User: The target is an NlpC/P60 domain-containing protein from Pseudomonas.

Target sequence: MLFDTITSLQIINVFDHGVPNMERIGIYVKEPCDLGEYCLFIGLPAADGSTSPIKDHMLWFGNGFVNPGDWLFVYTASGNTTIHPNGLPSAGSSISPRLISIHWGKDHTIFQNRALVPMLIRMNGLSTPAAPKPSYQGPSNLTQHRLF

Starting minibinder: GKTDKELGDELLDELLQAIAALAKKPIEALDALGEELKKQIAESSGEIKKAYQAALSAVHLFKEGHKRNEKKRKKYGVN

Folding the sequences together gives this model.
Amino acid sequence: MLFDTITSLQIINVFDHGVPNMERIGIYVKEPCDLGEYCLFIGLPAADGSTSPIKDHMLWFGNGFVNPGDWLFVYTASGNTTIHPNGLPSAGSSISPRLISIHWGKDHTIFQNRALVPMLIRMNGLSTPAAPKPSYQGPSNLTQHRLF
Amino acid sequence: GKTDKELGDELLDELLQAIAALAKKPIEALDALGEELKKQIAESSGEIKKAYQAALSAVHLFKEGHKRNEKKRKKYGVN
Repeated sequence: MLFDTITSLQIINVFDHGVPNMERIGIYVKEPCDLGEYCLFIGLPAADGSTSPIKDHMLWFGNGFVNPGDWLFVYTASGNTTIHPNGLPSAGSSISPRLISIHWGKDHTIFQNRALVPMLIRMNGLSTPAAPKPSYQGPSNLTQHRLF
Repeated sequence: GKTDKELGDELLDELLQAIAALAKKPIEALDALGEELKKQIAESSGEIKKAYQAALSAVHLFKEGHKRNEKKRKKYGVN
């Protein structure tokens, strides 16, 4: 199966591999997009060139519009989301580029051996049930339980 | 041939990889690249100029990130 190439965001590198609190994934924004369409996994490369996500390592960015020239630093450690101007506006843009720092919240580094890679995935489909009703809706959700 | 947009995109990809490769080097390497980028911006136009401008913004970002990471190292006592 062929996956569409992601053109809006590009993983540039993992910086400070294995350095506590400084290890981070660098992502460059190439086209306007909403981060809410994407998520990040940690993957294990295989000898055949494929990469498989490993269990329990998914980060959904949340919604947020980004513009060409913006950068995301996704720190593996805990911290607050921050946004900083990065200085020079891109030609043809009215919005100054930003550095957006996001924190995954792991309690240890991930990339110290360079055995694992980040995987950026664009989500193109969703299925979810309706939200469960709160239990304080009363007995009407049981229709008085039976009409014998 | 390639369009101006495609040439600019290829140039930017190359520049971003070069900048990332300098992340472990002394900050003077980023400064030197920044000065070369300023020269190239002045001598270029169109999509090529935009690529150099975006790369210069990335150099600035990596220099500011170096300062923030230095503060984290001091806070946690990393030698």

Model: Every structure and effect described here comes from computational prediction, not measurement.

User: With L16W, does the binder hold the target more firmly?

Model: No, far less firmly, by prediction. Binder L16, on helix 1, rests against target I12, Y28 and W71, whereas the mutant has no reliable placement. Tryptophan is probably too bulky for that hydrophobic patch.

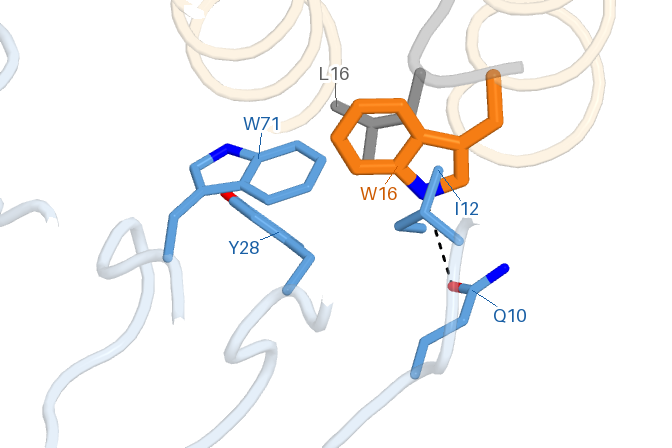
L16W beside target Q10, I12, Y28 and W71, with the old side chain gray, the new one orange and target residues blue. Dashes in these pictures mark polar contacts in a single prediction; some don't hold up in repeat predictions, and the text doesn't count them.

User: Does it bind better with K72R?

Model: Yes, predicted binding is better, and this mutant becomes the incumbent. Binder K72, on helix 3, hydrogen-bonds to the backbone of target N21. Arginine keeps that bond, adds one to target H103 and lies against M22 and Y75. Its broad, flat guanidinium group seems to suit both jobs.

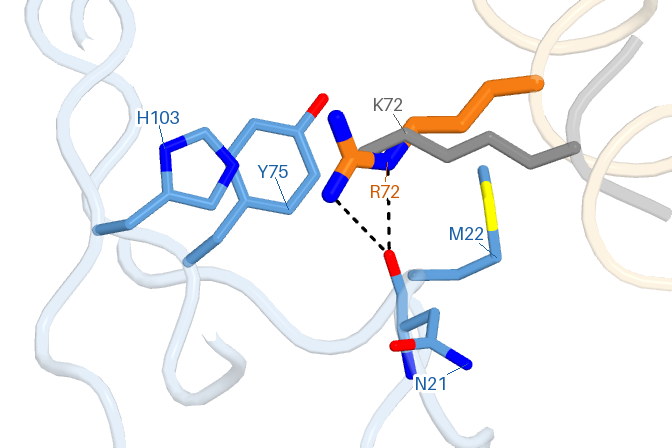
K72R with target N21, M22, Y75 and H103.

User: Does F62Y cost us anything?

Model: Yes, modelled binding drops. Both rings contact target F15, W71 and F73, but binder A20 loses its contact with F15. The added hydroxyl may be awkward to bury in this aromatic cluster.

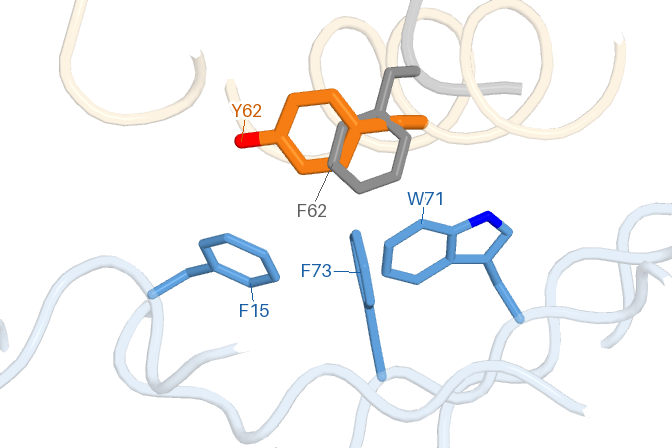
F62Y with target F15, W71 and F73.

User: Give a verdict on S57Y: tighter, looser or the same?

Model: Looser, in the prediction. Binder S57 has a backbone hydrogen bond to target N86. Tyrosine instead spreads over target W71, N86, L88 and P97 and bonds to the R98 backbone. These richer contacts don't explain the loss.

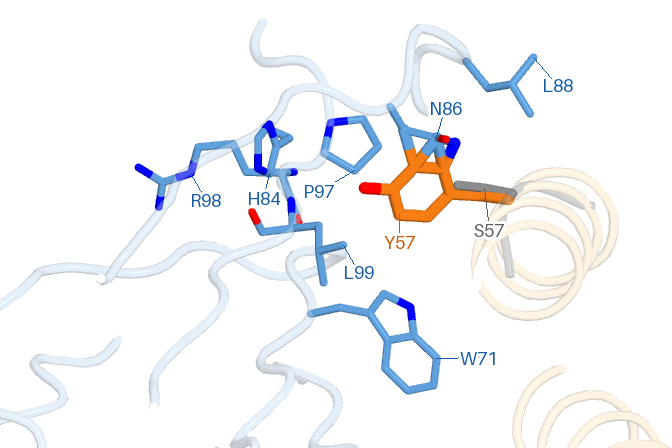
S57Y near target W71, N86, L88, P97 and R98, with the old binder overlaid on the new pose.

User: I only have budget for mutants that improve binding. Does R73N qualify?

Model: It doesn't; expected binding goes down. Binder R73 forms a salt bridge with target D16 and leans on M22. Asparagine keeps no stable contact, presumably because it lacks both the reach and the charge.

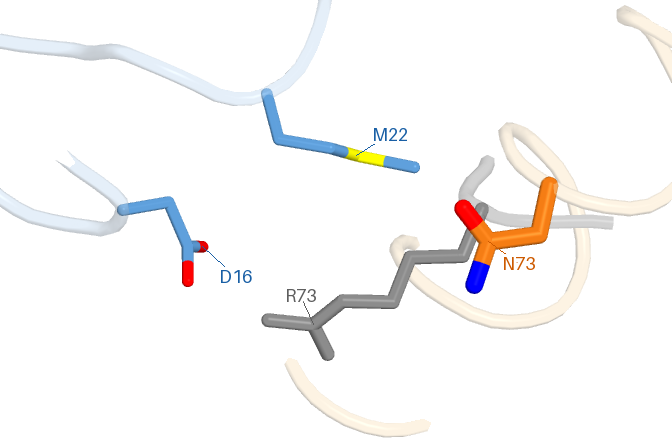
R73N with target D16 and M22.

User: Does L61G give a firmer hold?

Model: Yes, the computed hold is firmer, so L61G joins K72R in the incumbent. Binder L61 sits against target W71, N86 and L99, while glycine only grazes W71 and N86. Nearby, however, binder A58 gains contact with target Y28 and a backbone hydrogen bond to W71. Removing the side chain may let helix 3 settle closer, offsetting glycine's usual cost in a helix.

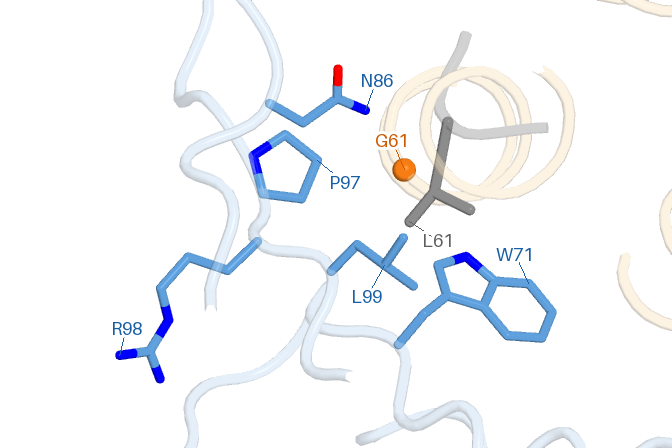
L61G with target W71, N86 and L99.

User: Is binding better with F62R?

Model: No, it is predicted to be far worse. Binder F62 nestles among target F15, W71 and F73, and with arginine no convincing complex emerges. Burying a charge among those rings is the likely problem.

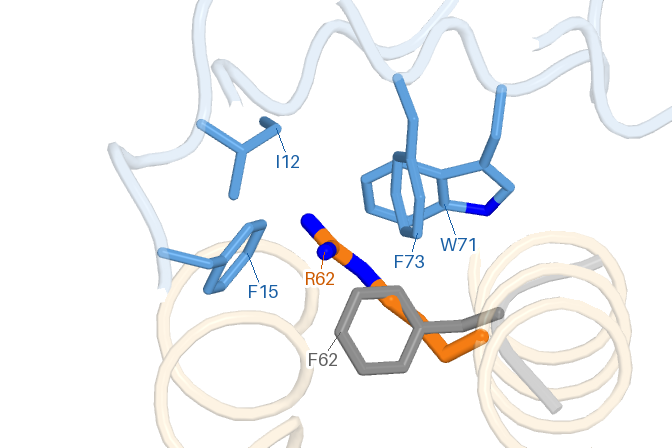
F62R overlaid on the earlier design's pose, with target I12, F15, W71 and F73.

User: Is there a cost to A58L?

Model: Yes, a large loss of predicted binding. Binder A58 fits against target Y28 and W71, close enough for its backbone to bond to W71. The mutant's position on the target is uncertain, which suggests that leucine has no room there.

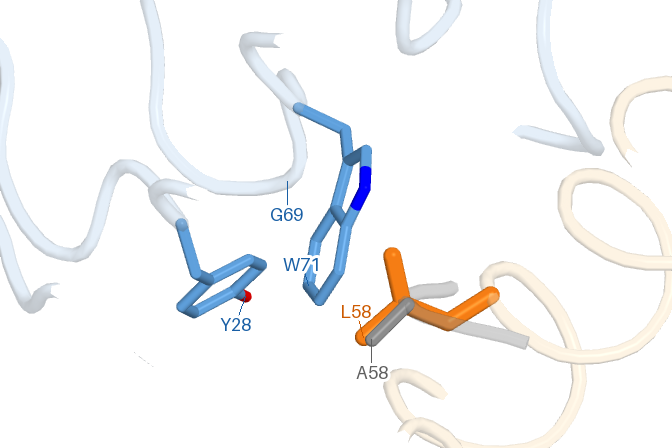
A58L with target Y28, G69 and W71.

User: Tighter, looser or the same with N69Y?

Model: Much looser, as modelled. Binder N69 touches target M22 and R24 and hydrogen-bonds to Y75. Tyrosine leaves no trustworthy binding arrangement, perhaps because its ring crowds a site suited to a short polar group.

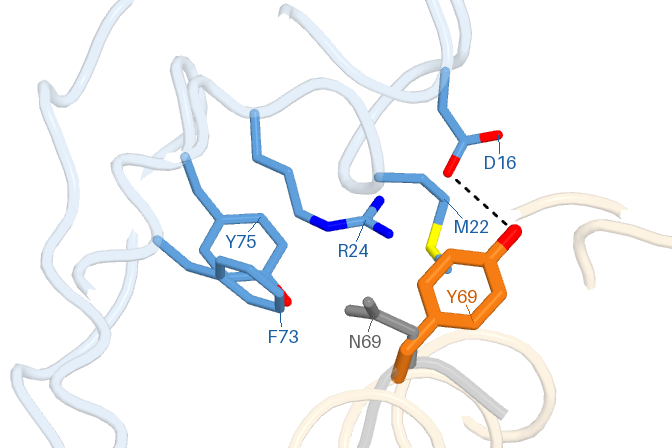
N69Y with target M22, R24 and Y75.

User: Does A58S qualify for my budget?

Model: It qualifies; predicted binding goes up, and the incumbent now carries K72R, L61G and A58S. Alanine's packing and backbone bond give way to a hydrogen bond from serine to target W71. Binder L12 and A20 also pick up contacts with target Y28 and N13, respectively, although binder R68 loses a bond to target H84. Serine appears small enough to fit while offering W71 a polar partner.

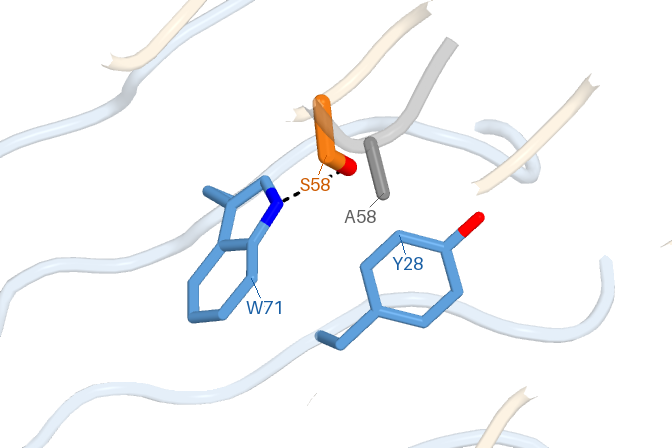
A58S with target Y28 and W71.

User: Does the binder hold on more firmly with E64I?

Model: No, about as firmly as before in the prediction, so the incumbent stays. Binder E64 hydrogen-bonds to the backbone of target G87, while isoleucine only brushes P85, N86 and G87. That bond seems to contribute little.

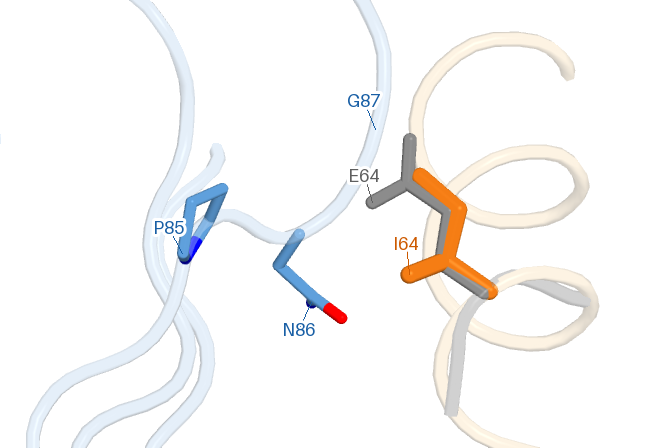
E64I with target P85, N86 and G87.

User: Does F62M make it bind better?

Model: No, computed binding is worse. Methionine gives up phenylalanine's contacts with target F15, W71 and F73 and just skims N86. Being hydrophobic is apparently not enough, and the flat ring probably matters too.

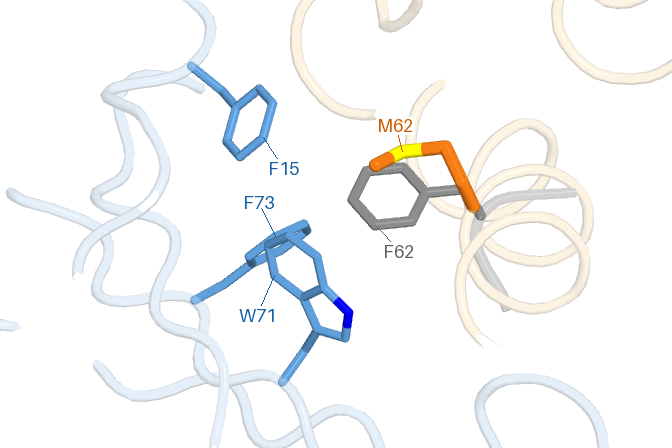
F62M with target F15, W71 and F73.

User: Do we lose anything with R68D?

Model: Yes, predicted binding weakens. Binder R68 lies against target H84, whereas aspartate scarcely reaches Y75, H84 and S101. The binder also shifts, and its L12, Q17 and A20 lose contacts with target Y28, I12 and N13, respectively. The long arginine may help keep both helices seated.

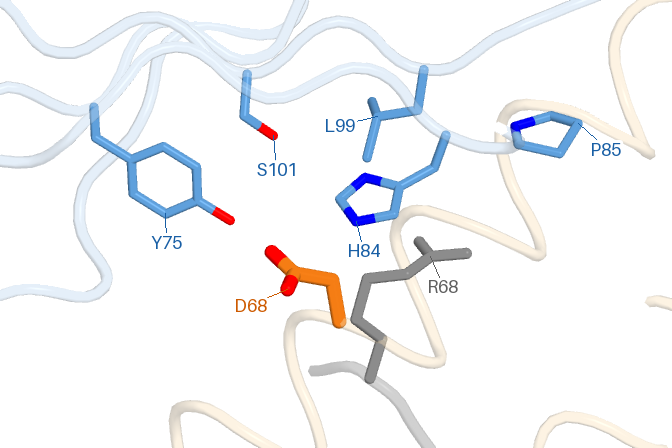
R68D with target Y75, H84 and S101.

User: What is the verdict on L12K?

Model: Far looser, by prediction. Binder L12 rests on target Y28, and the lysine mutant cannot be placed with any certainty. A charged side chain is probably a poor replacement in that hydrophobic contact.

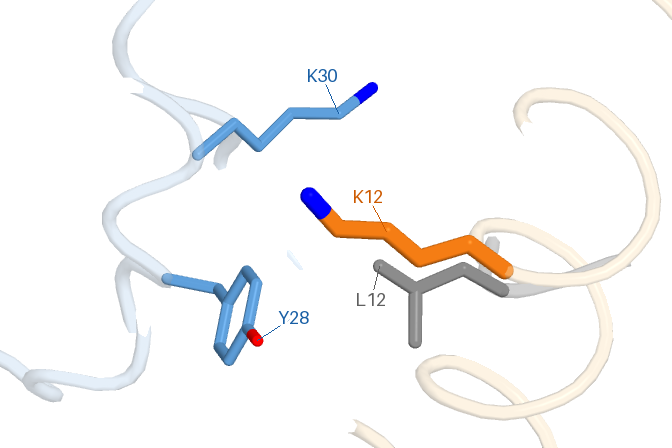
L12K overlaid on the earlier design's pose, with target Y28 and K30.

User: Do S58T and N69D together earn a place in the budget?

Model: They do; modelled binding goes up, and both enter the incumbent. Binder T58 keeps serine's hydrogen bond to target W71 and adds packing against it. Binder N69 has only glancing contact with target M22, R24 and Y75, whereas D69 forms a salt bridge with R24. Like charges also come close: binder D69 to target D16, and binder R73 to target R24. The gains seem to outweigh that repulsion, but neither substitution is tested alone, so the credit belongs to the pair.

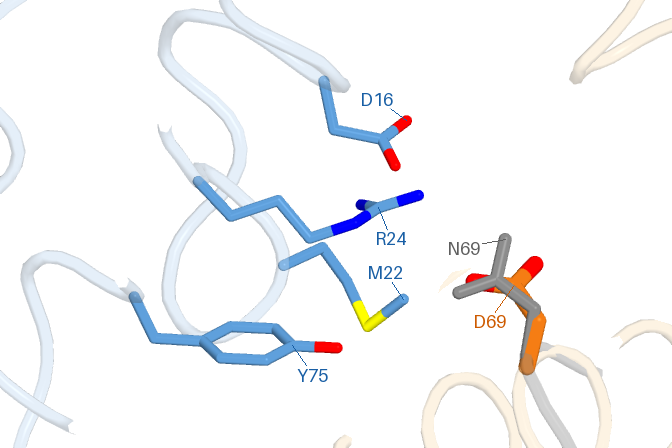
N69D with target D16, M22, R24 and Y75.

User: Is the hold any firmer with D9E?

Model: No, it is expected to be about the same, and the incumbent stays. Binder D9 hardly meets target K30, and glutamate finds no lasting contact, so this position looks peripheral.

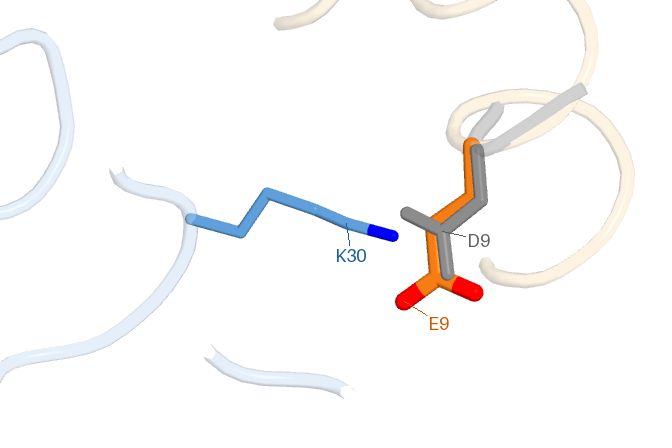
D9E with target K30.

User: Which design ranks highest overall?

Model: The incumbent, with A58T, L61G, N69D and K72R relative to the start. It is predicted to bind far better than the starting design, with a confidently modelled interface.

Final sequence: GKTDKELGDELLDELLQAIAALAKKPIEALDALGEELKKQIAESSGEIKKAYQAALSTVHGFKEGHKRDEKRRKKYGVN

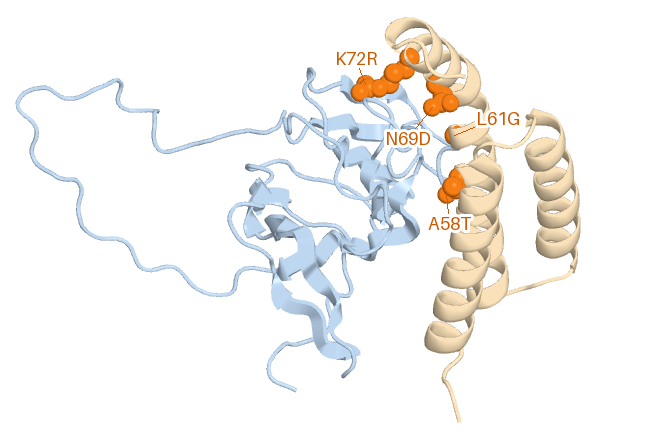
The whole final complex, with the target pale blue, the binder pale orange and side chains that differ from the start as orange spheres.

User: What does this target want from a binder?

Model: The predictions favor a close hydrophobic fit over the target's strands. On helix 1, binder L12 and L16 cover target Y28, with L16 also reaching I12, while binder A20 and A23 meet target F15. On helix 3, binder F62 suits target F15, W71 and F73 better than tyrosine, methionine or arginine does.

Around target W71, they favor small binder residues: glycine over leucine at 61, serine over tyrosine at 57, and a compact hydroxyl side chain at 58, either serine or, alongside D69, threonine.

Farther along helix 3, they favor binder arginines: R68 against target H84, R72 reaching target N21, M22, Y75 and H103, and R73 pairing with target D16. Binder position 69 seems to suit a short polar side chain, with aspartate able to bridge to target R24.

The largest predicted losses come from extra bulk at binder positions 16, 58 and 69 and from positive charge at 12 and 62, so those are the changes to avoid most. The substitutions tried at 9 and 64 make little difference.